User: What chemical problem does this site on the GlcG protein from Pseudomonadota pose for a binder?

Reply: It mixes methionines, phenylalanines and other greasy side chains with exposed backbone and charged groups. A binder has to cover the greasy parts without stranding polar atoms away from water. All structures and binding effects here are predicted, not measured.

User: The target sequence is MTALDFELAARLAAATLRQARTLGIRPLAAVVLDTAGHPLAVLRDEQASFLRPRIASGKARGCLGMGMGGRELARRAQAMPAFFDAINSLTDGEVIPVAGGILLRDTEGSLLGAIGVSGDTSDNDERCALLAIAEVGLRGDTGDPQS

The starting design, a helical minibinder, is SLSPAEKEKKFLRIKRKVIEIMEASFLENVAKAKATGEPKKYLETMIDQFPMLDNITLFRLRYAAIPKKKIKEMKRLIEEGTKYYVKKYKEEVG

Co-folded model of the target and the binder:
Amino acid sequence: MTALDFELAARLAAATLRQARTLGIRPLAAVVLDTAGHPLAVLRDEQASFLRPRIASGKARGCLGMGMGGRELARRAQAMPAFFDAINSLTDGEVIPVAGGILLRDTEGSLLGAIGVSGDTSDNDERCALLAIAEVGLRGDTGDPQS
Amino acid sequence: SLSPAEKEKKFLRIKRKVIEIMEASFLENVAKAKATGEPKKYLETMIDQFPMLDNITLFRLRYAAIPKKKIKEMKRLIEEGTKYYVKKYKEEVG
Repeated sequence: MTALDFELAARLAAATLRQARTLGIRPLAAVVLDTAGHPLAVLRDEQASFLRPRIASGKARGCLGMGMGGRELARRAQAMPAFFDAINSLTDGEVIPVAGGILLRDTEGSLLGAIGVSGDTSDNDERCALLAIAEVGLRGDTGDPQS
Repeated sequence: SLSPAEKEKKFLRIKRKVIEIMEASFLENVAKAKATGEPKKYLETMIDQFPMLDNITLFRLRYAAIPKKKIKEMKRLIEEGTKYYVKKYKEEVG
């Protein structure tokens, strides 16, 4: 597994939403970005609110821009709120430091992009993405427990 | 899509915000160090926050197609700010 192309990104996004339905989790949106932060796939369960794709994008962009997964961003934001408030101002709200943003890596650890998920609790958003990532043979980097 | 003049204005706005963020990081970590009695922990936290600031700033400048020369200027600003705030932190909390 070597490249995150539009076909793999679409499979990731669709699998994430399918996991939510299988597990009885609320309707999700999933956004897959390349390493430059450009969307490769954007998918919204038709029952998910119109704001979910923007939130999902912010989670993924935050991971790419800050260089770590959303679980670790959440931990740091809770510990250092003034710094992350200032980062929010710098980025016009495009860093959403909560679980549900995951760096996508190949089996060798090389960065491929990021996925962001929104629709249920941050834990459930993350859970659905991790299951989808494993399904397609990639590694998900949430920043936990590697911090 | 931004003109050269618009890119310059955006660069200067981001530069001002970067300066403010470095100060906010310093003040917050000093306050935490004093409140907890853990100055080594919060020095390390502050030093770790500056690379995060560099990463997100670089990401935004590249997304806006800011010239590489200006990006290098920003990276130097953060490097110099890091040295300054590490020294100032040690003066404030030992």

How's binding affected by the binder mutation T57V?

Reply: Very positively, in the prediction. T57, on binder helix 2, only grazes target L90, whereas valine packs against it. Trading a hydroxyl for a methyl probably suits that greasy neighbour. Elsewhere, binder Q49 and M52 gain target M80, though some helix 1 contacts drop away. This mutant becomes the running best.

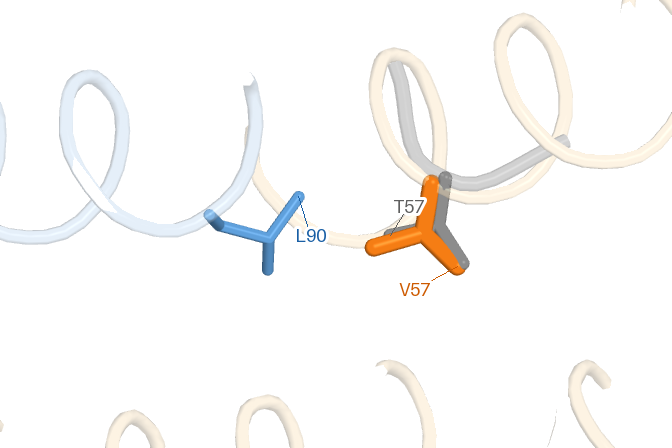
T57V beside target L90, with the old side chain gray, the new one orange and target residues blue. Here and below, any dashes link polar atoms that lie close in one sampled model; the text follows the consensus of the predictions, so the two can differ.

User: What happens to binding in the V18L mutant?

Reply: It likely goes down sharply. V18, on helix 1, brushes target L90, but leucine keeps no steady target contact. The longer side chain may fit poorly within the binder itself.

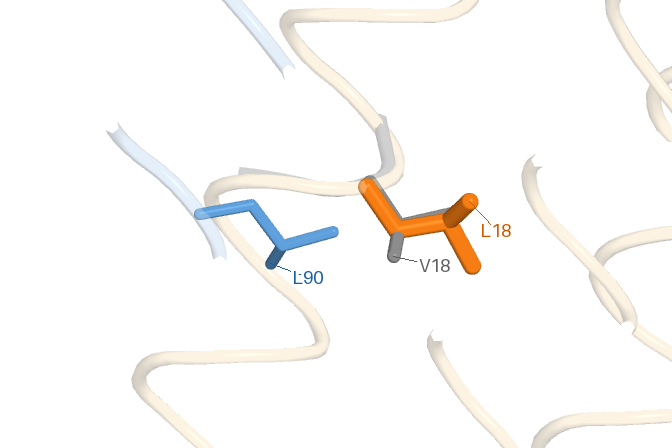
V18L near target L90.

User: How would you describe the impact of I21Y on binding?

Reply: Strongly negative, most likely. I21, on helix 1, rests against target F83, A86 and L90. With tyrosine, the model cannot place the binder reliably, so perhaps the ring is too bulky for that patch.

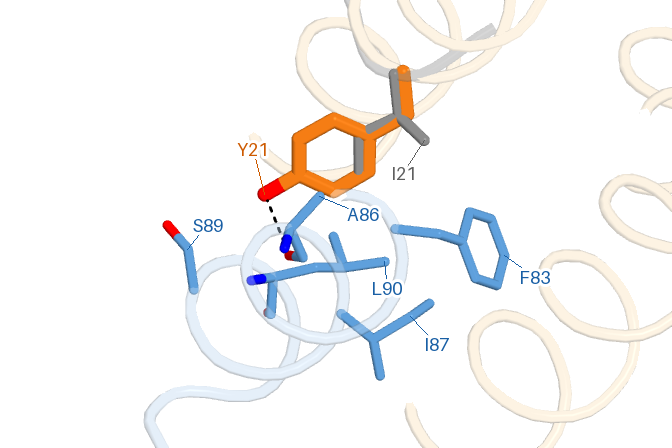
I21Y with target F83, A86, I87, S89 and L90.

User: Explain what I56P with F59E does to binding.

Reply: The pair greatly impairs predicted binding, and the pose shifts. On helix 2, I56 makes a backbone hydrogen bond with target G65 and packs against G65, M66, T91 and V95; proline keeps only glancing contacts. F59 covers target A36, G37, L64 and G65, which glutamate gives up for a salt bridge to R61. A distorted helix or the missing ring could be responsible.

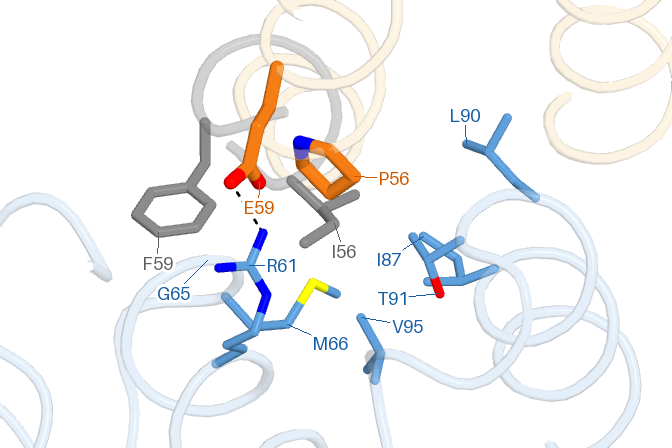
I56P and F59E with target residues including R61, G65, M66 and T91.

User: Is binding lower or higher after E28K with L53F?

Reply: Much lower, as modelled. E28, on helix 1, only skims target A82, and L53, on helix 2, lies lightly against F83, I87 and L90. The mutant has no dependable pose, so charge reversal and added bulk both remain possible causes.

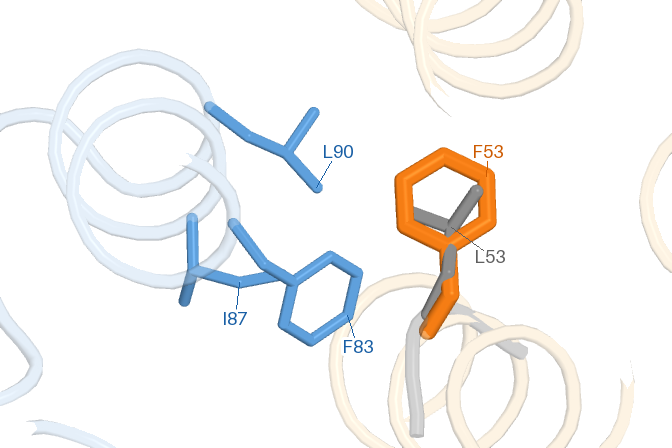
L53F with target F83, I87 and L90.

User: Does the Q49L mutant retain less affinity than the running best?

Reply: Yes, it is predicted to retain far less. Glutamine and leucine at this helix 2 position both pack against target M80 and F83, so the contacts don't explain the drop.

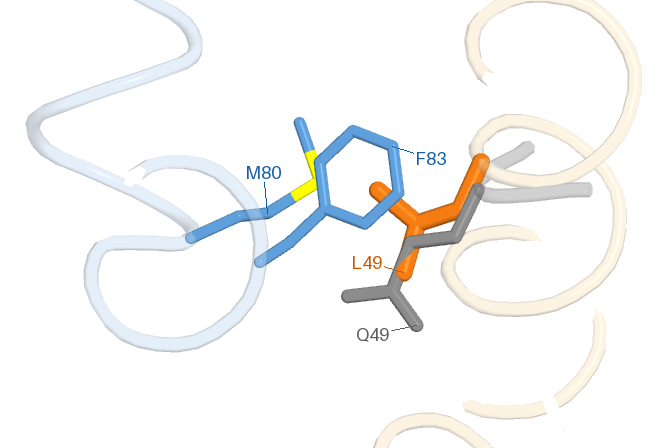
Q49L with target M80 and F83.

User: How's binding affected by V57E with Y63N?

Reply: Very negatively, by prediction. Binder V57 loses its packing on target L90. Y63, further along helix 2, loses its packing on H38 and R61 and its hydrogen bond to R61. A charge beside leucine and a short amide replacing a ring are both plausible liabilities.

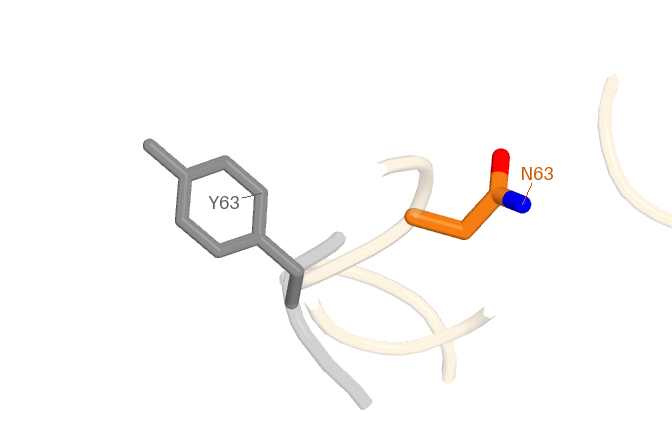
Y63N, with the old binder laid onto the new pose and no target residue close enough to draw.

User: What happens to binding in the mutant with Q49F and R60N?

Reply: It likely falls a long way. Binder F49 keeps target F83 but loses M80. R60, on helix 2, packs on target T91, hydrogen-bonds to its backbone and forms a salt bridge with D92; asparagine hardly reaches T91 or R61. Either mutation could account for the fall.

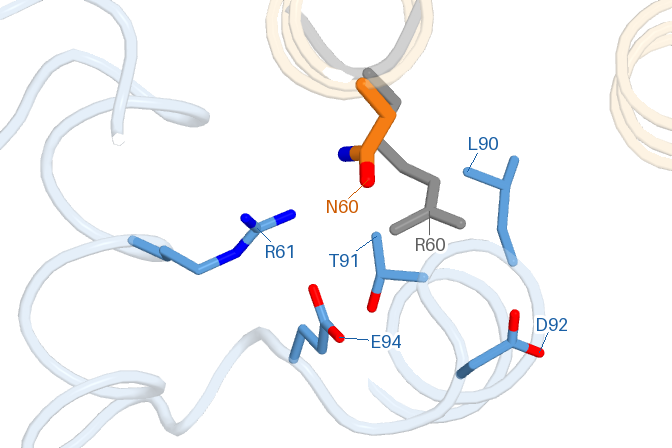
R60N with target R61, L90, T91, D92 and E94.

User: How would you describe the impact of M52I with L53R?

Reply: Strongly negative, most likely. M52, on helix 2, nestles among target M66, M68, R76, M80, F83 and F84, and isoleucine misses M80 and F84. Binder R53 packs on F83 but brings a charge into greasy surroundings. Both may hurt.

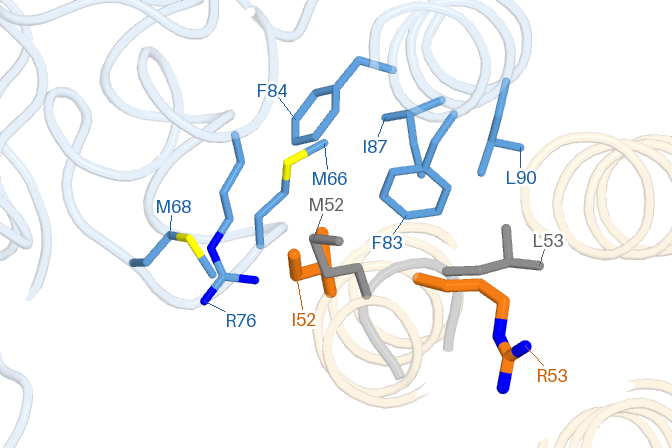
M52I and L53R with target residues including M66, M68, F83 and F84.

User: Explain what R60Q with E80V does to binding.

Reply: The pair clearly enhances predicted binding. Binder Q60 keeps the packing on target T91 without arginine's hydrogen bond or salt bridge. Binder position 80, on helix 3, has no steady target contact either way, while binder T45 picks up target M80. The contacts don't say which mutation helps, but the D92 bridge from position 60 appears dispensable. Both join the running best.

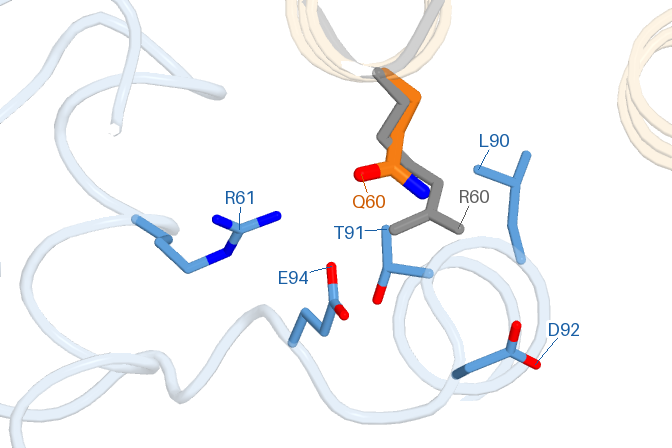
R60Q with target R61, L90, T91, D92 and E94.

User: Is binding lower or higher after E23R with D54R?

Reply: Clearly higher, as computed, and both are carried forward. Neither position, on helices 1 and 2 respectively, contacts the target steadily before or after, although binder Y63 gains target G37. The benefit may come indirectly, through overall charge or helix packing.

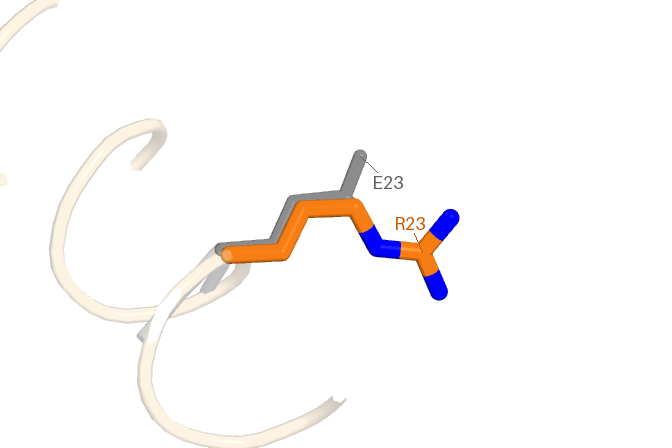
E23R, with no target residue close enough to draw.

User: Does the mutant with I21Y and F59Y retain less affinity than the running best?

Reply: Yes, far less is expected. Binder Y21 keeps target F83 and A86 but loses L90. Y59 adds hydrogen bonds to the backbone of target A36 and G37 while giving up packing on G37. I21Y already fares badly alone, so F59Y may not be at fault.

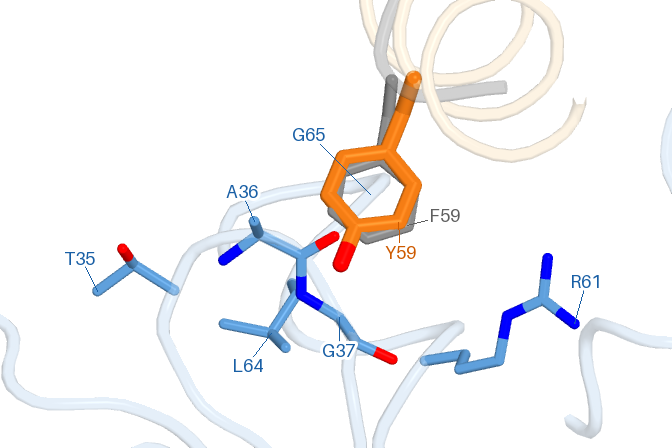
F59Y with target residues including A36, G37, L64 and G65.

User: How's binding affected by E28L?

Reply: It isn't, really, in the prediction. Glutamate and leucine both just brush target A82, which suggests a peripheral position. The running best keeps E28.

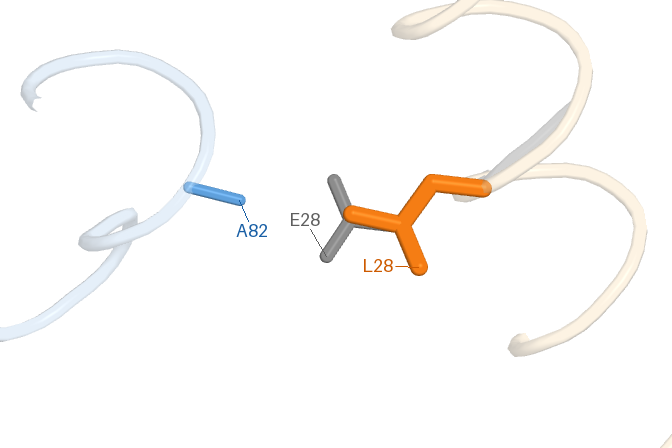
E28L near target A82.

User: What happens to binding in the mutant with K17R and F59S?

Reply: It likely drops steeply. K17, on helix 1, hydrogen-bonds to target S89 and packs on S89 and L90; arginine keeps only L90. Binder S59 scarcely meets G65 and abandons A36, G37 and L64. Losing the ring plausibly matters, though the mutations aren't separated.

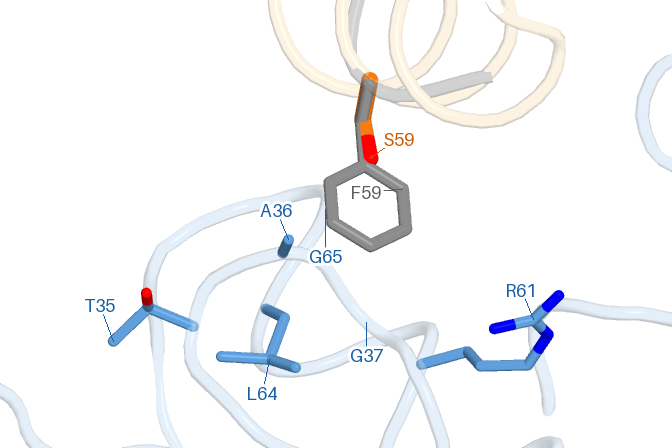
F59S with target residues including A36, G37, L64 and G65.

User: How would you describe the impact of R13E with Q49V?

Reply: Plainly negative, most likely. In the running best, R13 on helix 1 hydrogen-bonds to the backbone of target L90 and forms a salt bridge with D92. Glutamate does neither and may be repelled by D92. Binder V49 keeps target F83 but loses M80.

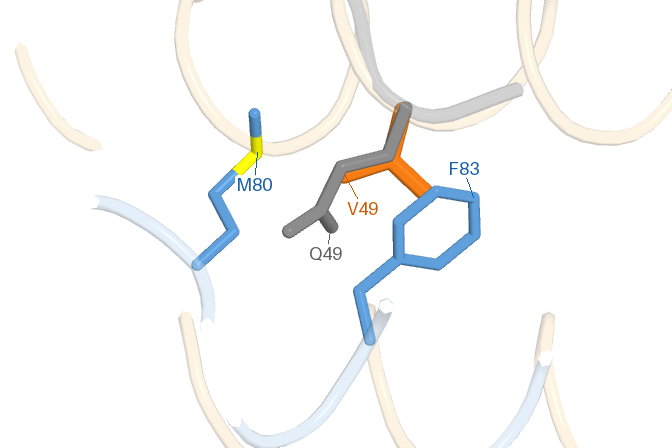
Q49V with target M80 and F83.

User: Explain what R13E with Q49L does to binding.

Reply: It plainly impairs predicted binding. The R13 interactions vanish again, and leucine, like valine, reaches target F83 but not M80. Q49L is also unfavorable alone on an earlier design, so the charge reversal can't be assigned the blame.

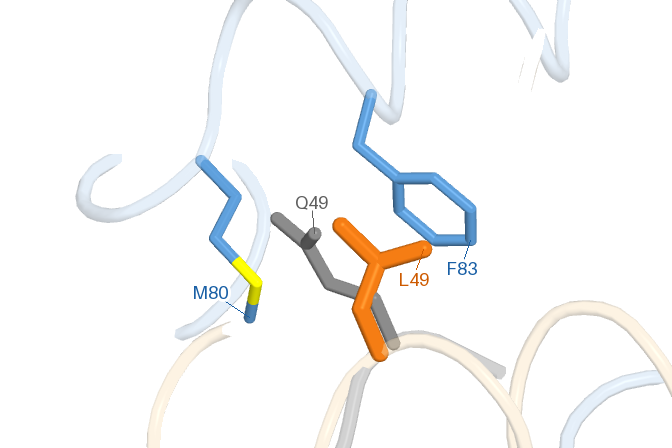
Q49L with target M80 and F83.

User: Is binding lower or higher after M52Q?

Reply: Clearly lower, as modelled. Glutamine retains target M66, R76 and F83 but lets go of M68, M80 and F84. It is about as long as methionine, so its polar tip probably suits this greasy pocket less well.

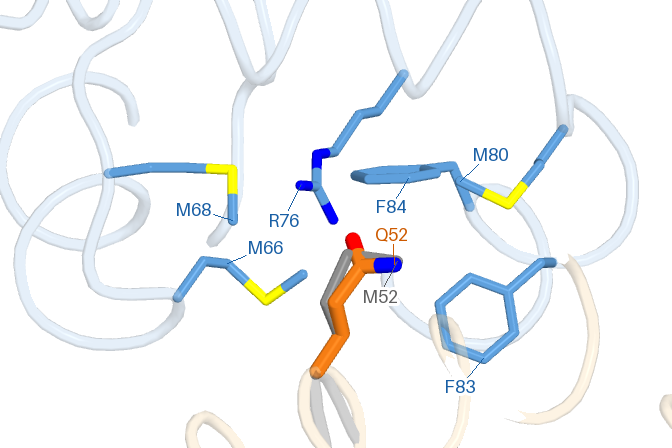
M52Q with target M66, M68, R76, M80, F83 and F84.

User: Does the mutant with M52F and I56M retain less affinity than the running best?

Reply: Yes, much less is predicted. Binder F52 loses target M80 and F84, while M56 keeps all of isoleucine's partners, including the G65 backbone bond. A rigid ring may follow the pocket less closely than methionine does, though I56M could also contribute.

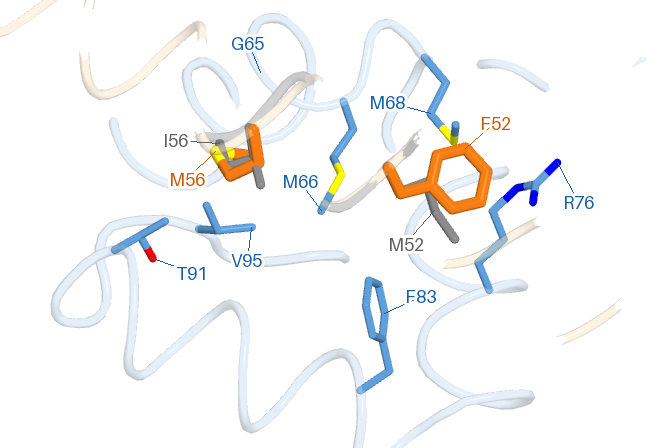
M52F and I56M with target residues including G65, M66, M68, F83 and V95.

User: Which design is best overall, and what does this target want from a binder?

Reply: The best carries T57V, R60Q, E80V, E23R and D54R. It is predicted to bind far better than the start, with a confidently modelled interface.

Its sequence is SLSPAEKEKKFLRIKRKVIEIMRASFLENVAKAKATGEPKKYLETMIDQFPMLRNIVLFQLRYAAIPKKKIKEMKRLIEVGTKYYVKKYKEEVG

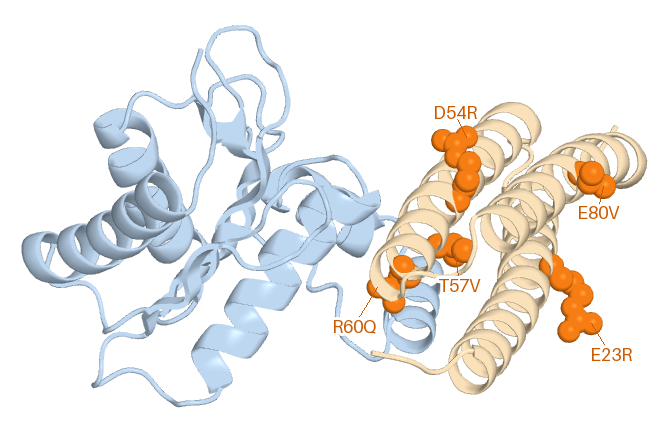
The final complex, with the target pale blue, the binder pale orange and side chains that differ from the start as orange spheres.

The predictions favor a mostly nonpolar helix 2 face: flexible M52 in the target's methionine and phenylalanine pocket, I56 against G65 and M66, and V57 on L90. The rings of F59 and Y63 cover the target's A36 to H38 loop, though their individual worth is untested. On helix 1, compact I21 suits F83, A86 and L90.

Polar residues complete the modelled interface. Binder R13 pairs with target D92, K17 with S89, D48 with R76 and Q60 with R61, while Q49 lies against M80 and F83.

The predictions disfavor leucine at binder positions 18 and 49, tyrosine at 21 and glutamine at 52. Less certainly, since they appear only in pairs, they caution against proline at 56, charges at 53 or 57, glutamate at 13, and losing the ring at 59 or 63. They favor nonpolar side chains that fit their patch, rather than simply larger or greasier ones.